User: The target is a bacterial RNA-binding protein.

Target sequence: MEIKIKDEYIKLDQLLKFANLVASGGEAKEVIKQGMVLVNGEIETRRGKKIRPSDIVSFADEEIMVK

Starting nanobody, numbered sequentially along its chain: QVQLVESGGGLVQPGGSLRLSCVASGFTLSSDSGAFMGWFRQAPGKEREGLSRIELGSSGTTSYSDSVKGRFTISRDNAKNTVYLQMNSLKPEDTAVYYCARLRPRRGSGPGDAYWGQGTQVTVSS

Predicted starting complex, target first:
């Protein structure tokens, strides 16, 4: 899926919530901490990771291209 | 019943190497598509962090965190039902309890199916 952001970045936990891949910030925090989320093919465990246009986020067989 | 048993931890000098093993039972690494095995660590006073993962089933795709990429290598031996973490160029900051886990990412309900080993201590000190 593709997600367009207005600002220079979106935090990783906020992106997962915005994409409806998690139901809450608490769920987002947990799946990120568990190493289930990749950012540009690398494991990301920090919920506040800044995600910028052109980044690719992967979780649960979904891929988000941020624009 | 799924069980994961880590071994291979110990005391090592900075710059040294260790190889951790994670023996799995209750499932077969080569046929568990959709899941992965991961290595994690937790230092005293810190949150657990994910280090590496390897996809199960016929895939073998590996991923690493930025903190260990280039120093650590995950691999698996399907005949022994075992996953390894080769740790090179060890630093005092790598001191932690190391865990292996079997994880299956699921949309919309948190981690889902997660099984954790009991951990093995790695201490990097001169």
């Amino acid at each position: 899926m593709e997600i367009k952001i207005k600002d220079e970045y979106i935090k990783l936990d906020q992106l997962l919530k915005f994409a409806n891949l998690v139901a809450s910030g608490g769920e987002a925090k947990e799946v990120i901490k568990q190493g289930m989320v990749l950012v540009n093919g690398e494991i990301e465990t920090r919920r506040g990771k800044k995600i910028r246009p052109s980044d690719i986020v992967s979780f649960a067989d979904e891929e988000i291209m941020v624009k | 019943q799924v069980q994961l048993v880590e071994s291979g931890g110990g005391l090592v000098q900075p710059g040294g190497s260790l190889r951790l093993s994670c023996v799995a039972s209750g499932f077969t690494l080569s046929s568990d598509s959709g899941a992965f095995m991961g290595w994690f660590r937790q230092a005293p006073g810190k949150e657990r962090e994910g280090l590496s993962r390897i996809e199960l089933g016929s895939s073998g795709t590996t991923s690493y965190s930025d903190s260990v990429k280039g120093r650590f290598t995950i691999s698996r031996d399907n005949a022994k039902n075992t996953v390894y973490l080769q740790m090179n160029s060890l630093k005092p900051e790598d001191t932690a309890v190391y865990y292996c886990a079997r994880l299956r990412p699921r949309r919309g309900s948190g981690p889902g199916d997660a099984y954790w080993g009991q951990g093995t201590q790695v201490t990097v000190s001169s």

Advisor: Every structure and effect on binding here is a computational judgment from a predicted interface, not a measurement.

User: What happens when the binder goes from L to R at position 103, in CDR3?

Advisor: The modelled interface deteriorates sharply. L103 rests against the target's M36, while the arginine variant has no reliable placement on the target. A charged group is probably a poor partner for that nonpolar side chain. The starting design remains the running best.

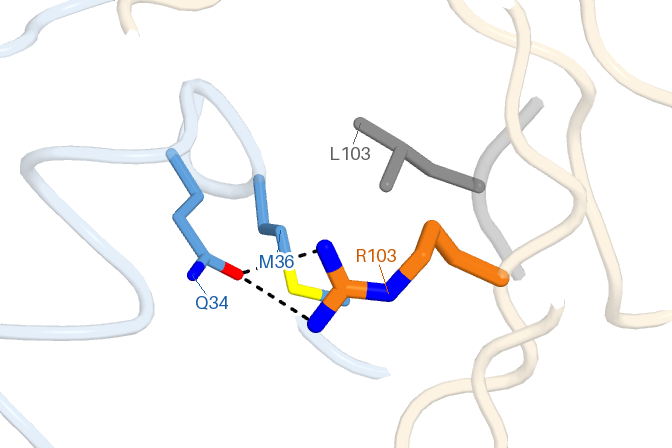
L to R at position 103, with the old side chain in gray, the new one in orange and target residues Q34 and M36 in blue. Dashes in these pictures mark polar contacts in a single prediction; only those that persist from model to model count as bonds in the text.

User: How about G to R at position 108, in the same loop?

Advisor: That is predicted to boost binding, and it becomes the running best. Glycine offers only a backbone hydrogen bond to the target's L21. Arginine keeps it, lies along target residues N20 through A23, and hydrogen bonds to N20 and the backbone of V22. Elsewhere, the binder's W116 meets the target's Q34. The gain plausibly comes from covering surface that glycine cannot reach.

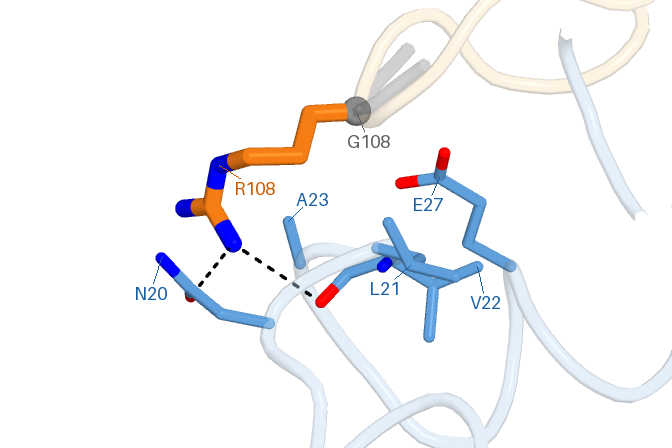
G to R at position 108, with target residues N20, L21, V22, A23 and E27.

User: With R108 in place, what does P to M at position 111 do?

Advisor: The modelled interaction gets stronger, so this CDR3 swap is carried forward too. Proline touches the target's Q34, whereas the longer, flexible methionine reaches both Q34 and M36, which may explain the gain. The binder's framework also engages differently: F40 meets the target's M36, and R48 hydrogen bonds to Q34 as W116 leaves it.

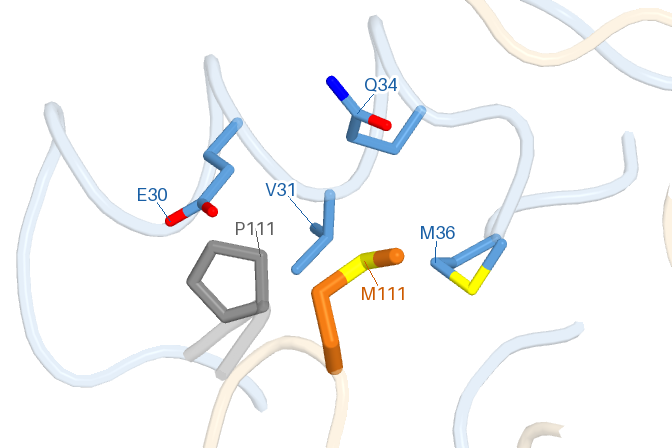
P to M at position 111, with target residues E30, V31, Q34 and M36.

User: What if one trial combines F to V at position 36, P to L at position 105 and M to I at position 111?

Advisor: It is a large predicted loss. In CDR1, valine gives up the phenylalanine's contact with the target's M36. In CDR3, L105 still reaches M36 but loses the target's F59 and A60, while I111 touches E30 and Q34 in place of Q34 and M36. Nonpolar packing seems to thin out, though no single swap can be blamed.

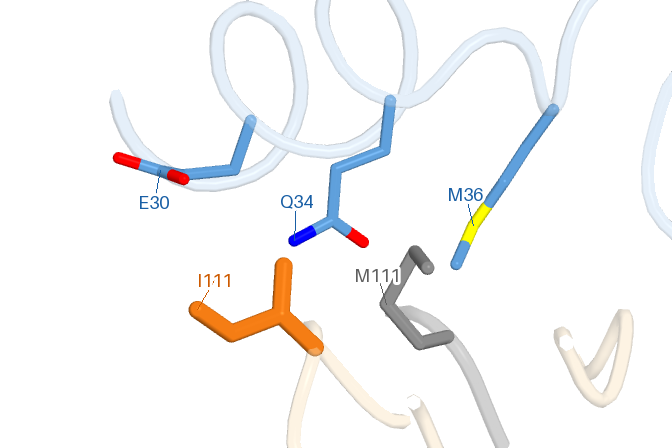
M to I at position 111, with target residues E30, Q34 and M36.

User: And R to G at position 107, R to K at position 108 and G to T at position 110?

Advisor: This variant ranks far lower, with no dependable bound structure. In the running best, R107 forms a salt bridge with the target's E62, R108 lies against the stretch around N20, and the backbone of G110 hydrogen bonds to the target's E27. All three CDR3 positions change together, so their effects cannot be separated here.

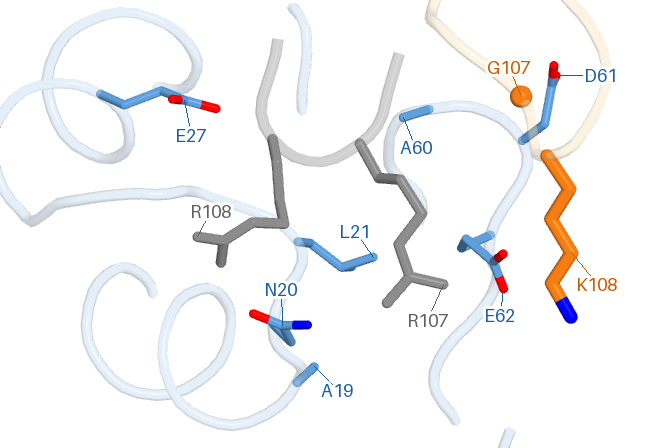
R to K at position 108 and R to G at position 107, overlaid on the earlier design's pose near target residues N20, L21, E27 and E62.

User: What about M to S at position 111?

Advisor: The modelled interaction gets weaker, and methionine stays. Serine only grazes the target's E30 and Q34, and is probably too short to cover Q34 and M36. The binder's F40 also leaves M36, and R48 loses its hydrogen bonds to Q34. A new salt bridge from the binder's E47 to the target's K33 apparently does not compensate.

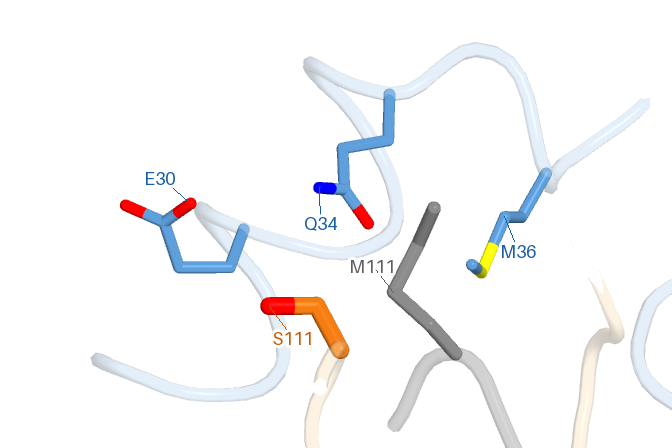
M to S at position 111, with target residues E30, Q34 and M36.

User: How does L to M at position 103 fare?

Advisor: It ranks about level, leaving the running best unchanged. Methionine sits against the target's M36 just as leucine does. Set beside the arginine result, this suggests that the position needs a nonpolar side chain of roughly this size, with some freedom in shape.

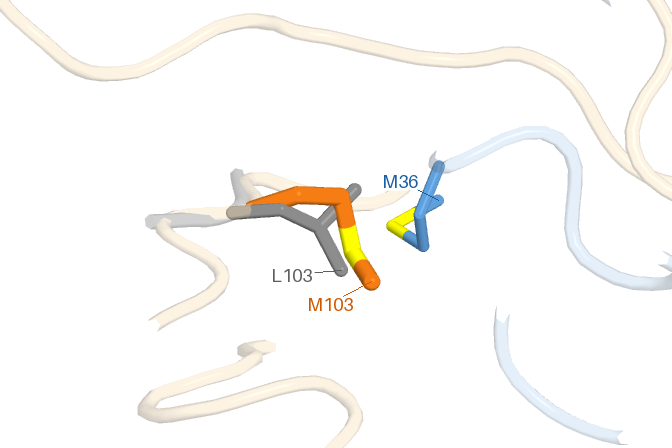
L to M at position 103, with target residue M36.

User: In CDR2, what comes of R to M at position 53?

Advisor: It is predicted to diminish binding greatly. R53 hydrogen bonds to the backbone of the target's M36 and leans on L38, but the variant finds no convincing way to dock. Methionine has a long nonpolar chain without arginine's hydrogen bond donors, so the polar tip may be what matters.

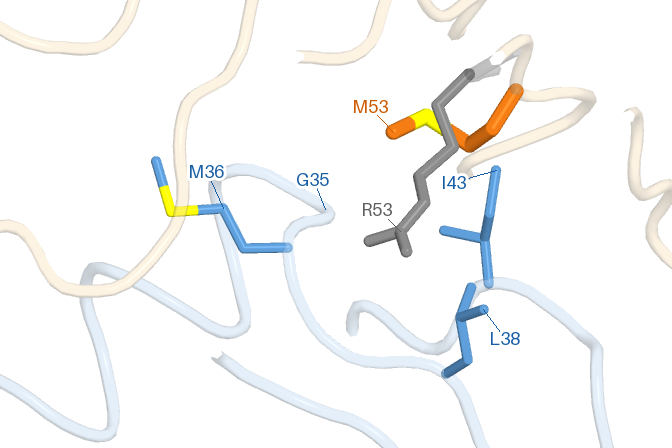
R to M at position 53, with target residues G35, M36, L38 and I43.

User: What does R to Q at position 108 do?

Advisor: Predicted binding is essentially unchanged, and arginine stays. Glutamine keeps the backbone bond to the target's L21, touches V22 and hydrogen bonds to the backbone of N20, though it no longer reaches A23. A positive charge therefore seems unnecessary here.

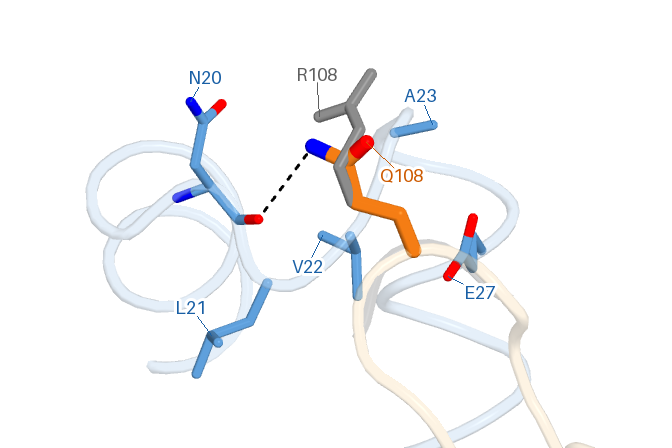
R to Q at position 108, with target residues N20, L21, V22, A23 and E27.

User: And G to S at position 34, in CDR1?

Advisor: The modelled interface holds steady, and the swap is not adopted. The binder's G34 only brushes the target's D61, and serine makes no consistent contact. There seems to be little to gain or lose at this edge of the interface.

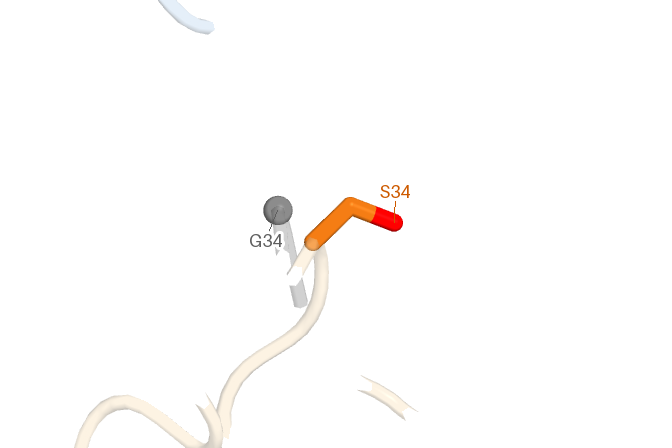
G to S at position 34, with no target residue near enough to be drawn.

User: Suppose R to V at position 106, R to Y at position 107 and R to H at position 108 come together?

Advisor: The modelled interaction gets much weaker, and the variant's placement is too uncertain to read contacts from. R106 only skims the target's F59 and A60, but R107 and R108 hold the region around its N20 and L21. Losing the salt bridge from R107 to the target's E62 could contribute, although this trial does not isolate it.

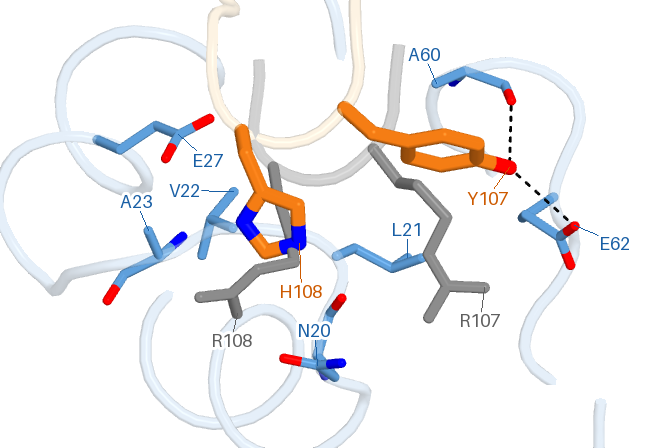
R to H at position 108 and R to Y at position 107, with target residues including N20, L21, V22 and E62.

User: What about R to G at position 53, R to H at position 106 and R to F at position 107?

Advisor: That combination brings a steep predicted loss, with no trustworthy complex. Glycine has no side chain to reach the backbone of the target's M36, and phenylalanine cannot form a salt bridge with its E62. Either could matter, and the share of position 106 is unknown.

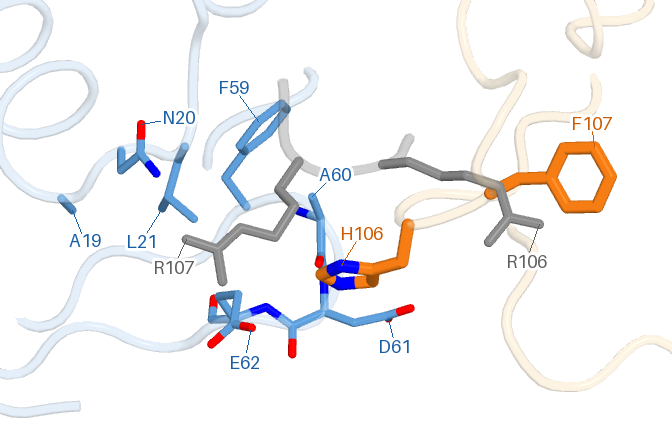
R to F at position 107 and R to H at position 106, overlaid on the earlier design's pose near target residues L21, F59, A60 and E62.

User: How does R to Y at position 53 do on its own?

Advisor: It ranks far below the running best, and no clear binding arrangement emerges. Tyrosine can donate a hydrogen bond, but its rigid ring probably cannot reproduce the way arginine lies against the target's L38 while reaching the backbone of M36.

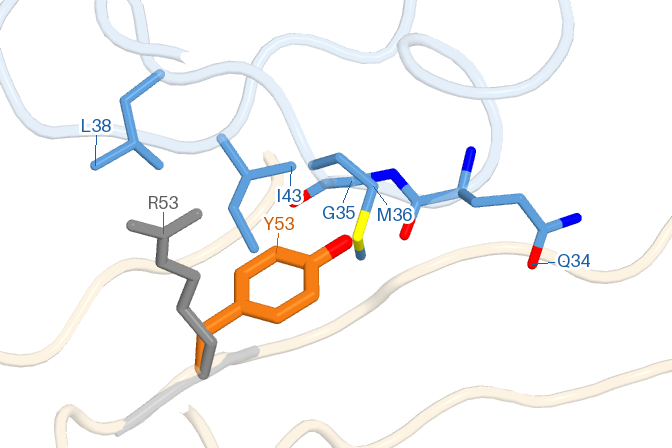
R to Y at position 53, overlaid on the earlier design's pose near target residues G35, M36, L38 and I43.

User: And R to K at position 108 alone?

Advisor: There is no clear predicted gain or loss, so R108 remains. Lysine preserves the hydrogen bonds to the target's N20 and L21 and still touches V22. Arginine, glutamine and lysine all serve, suggesting that a long polar side chain is enough. The earlier loss with K108 thus likely involves the accompanying swaps at positions 107 or 110.

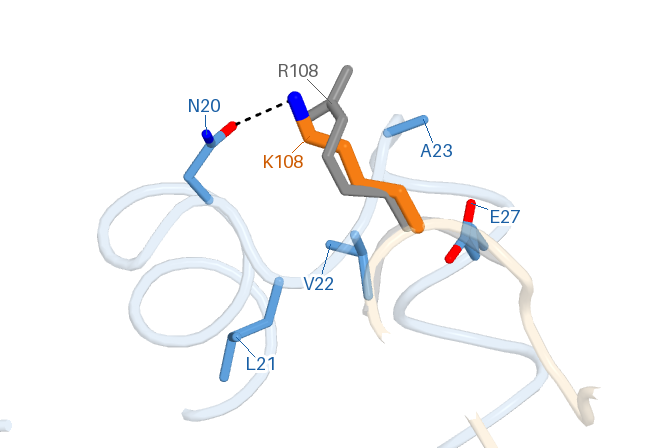
R to K at position 108, with target residues N20, L21, V22, A23 and E27.

User: What follows from G to S at position 34, L to M at position 103 and S to K at position 109?

Advisor: The modelled interface improves, and all three swaps enter the running best. The contacts do not explain why. S34 brushes the target's D61, M103 stays against M36, and K109 in CDR3 only grazes E27, losing the backbone hydrogen bond that serine makes there. The first two swaps are neutral alone, which points to K109 or to the combination, but K109 is not tried separately.

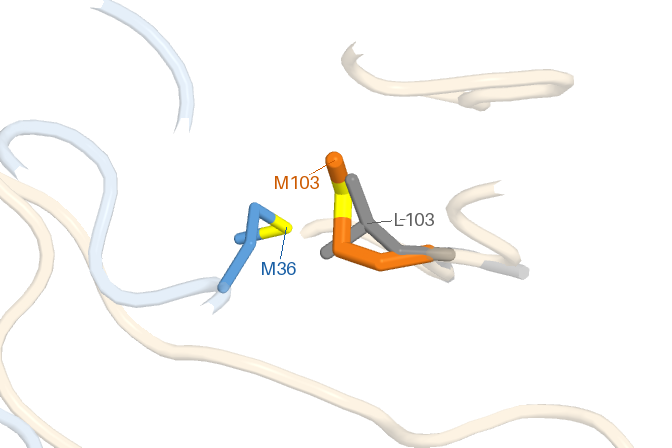
L to M at position 103, with target residue M36.

User: From that design, what does R to W at position 107 do?

Advisor: It is predicted to diminish binding severely, leaving no reliable docked structure. R107 rests on the target's L21 and pairs with its negatively charged E62. Tryptophan is bulky and uncharged, so the missing salt bridge, a poor fit or both may be responsible.

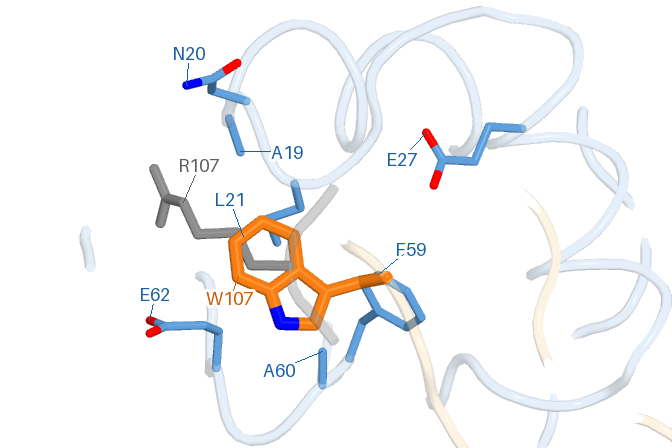
R to W at position 107, with target residues including N20, L21, F59 and E62.

User: How about R to W at position 53?

Advisor: The modelled interface deteriorates badly, and the variant cannot be placed with confidence. Arginine here touches the target's L38 and I43 and bonds to the backbone of M36. Since methionine, tyrosine and tryptophan all fall far short, the site seems to need arginine's pairing of flexible reach with a charged, hydrogen bonding tip.

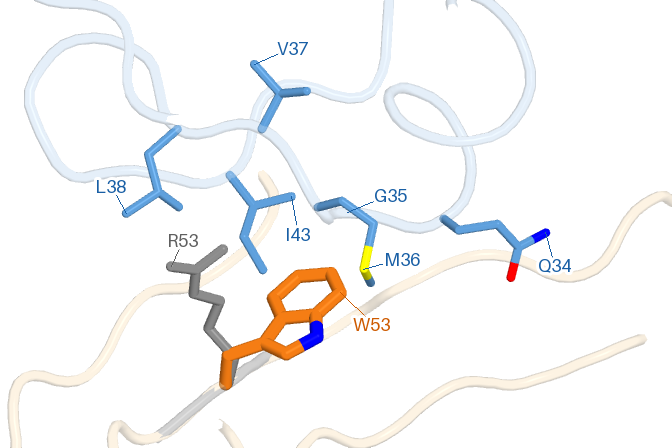
R to W at position 53, overlaid on the earlier design's pose near target residues G35, M36, L38 and I43.

User: What happens with M to V at position 111?

Advisor: It ranks lower, so methionine is kept. Valine touches the target's E30 and M36 but lets go of Q34, and the binder's F40 loses M36. A few added contacts elsewhere in CDR3 do not offset the change. Like proline and serine, valine appears too short to span Q34 and M36 together.

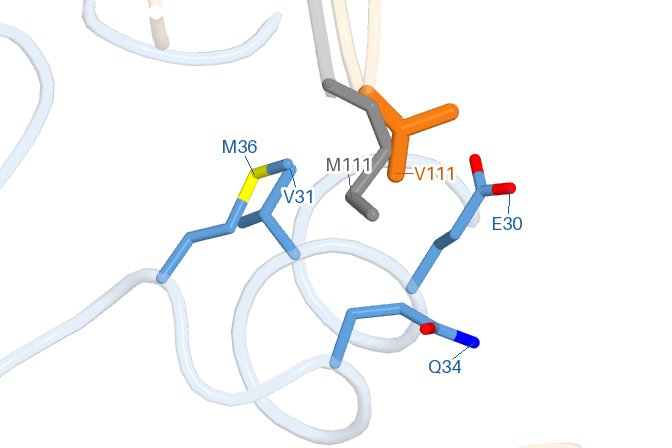
M to V at position 111, with target residues E30, V31, Q34 and M36.

User: Which design ranks highest overall, and what does this target want from a binder?

Advisor: The best design carries G to S at position 34, L to M at position 103, G to R at position 108, S to K at position 109 and P to M at position 111. It ranks far above the start, and its interface is predicted with confidence.

Its sequence is: QVQLVESGGGLVQPGGSLRLSCVASGFTLSSDSSAFMGWFRQAPGKEREGLSRIELGSSGTTSYSDSVKGRFTISRDNAKNTVYLQMNSLKPEDTAVYYCARMRPRRRKGMGDAYWGQGTQVTVSS

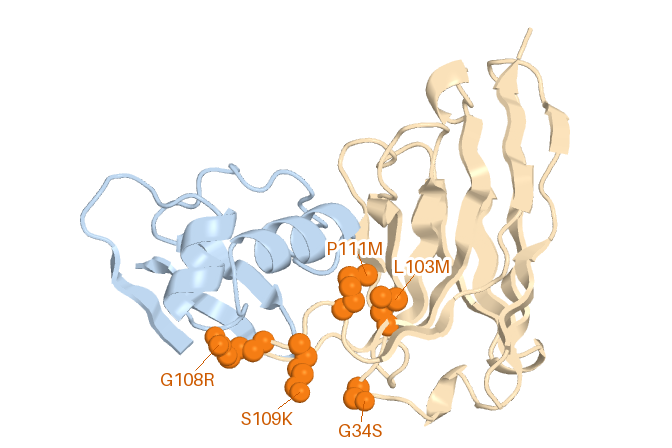
The whole final complex, with the target in pale blue, the binder in pale orange and the side chains that differ from the start as orange spheres.

The predictions favor a nonpolar cluster around the target's M36, built from the binder's F36, F40, P105, leucine or methionine at 103, and methionine at 111, which also reaches the target's Q34. They favor arginine at 53, bonding to the target's backbone, and at 107, pairing with its E62. Position 108 does best with a long polar side chain along the target's N20 to V22, whether arginine, lysine or glutamine.

The binder's framework adds modelled salt bridges, from E47, D66 and K69 to the target's K29, R46 and E42 respectively, though no trial tests them. The predictions argue against arginine at 103, glycine at 108, short side chains at 111, and trading the arginine at 53 or 107 for a nonpolar or aromatic residue.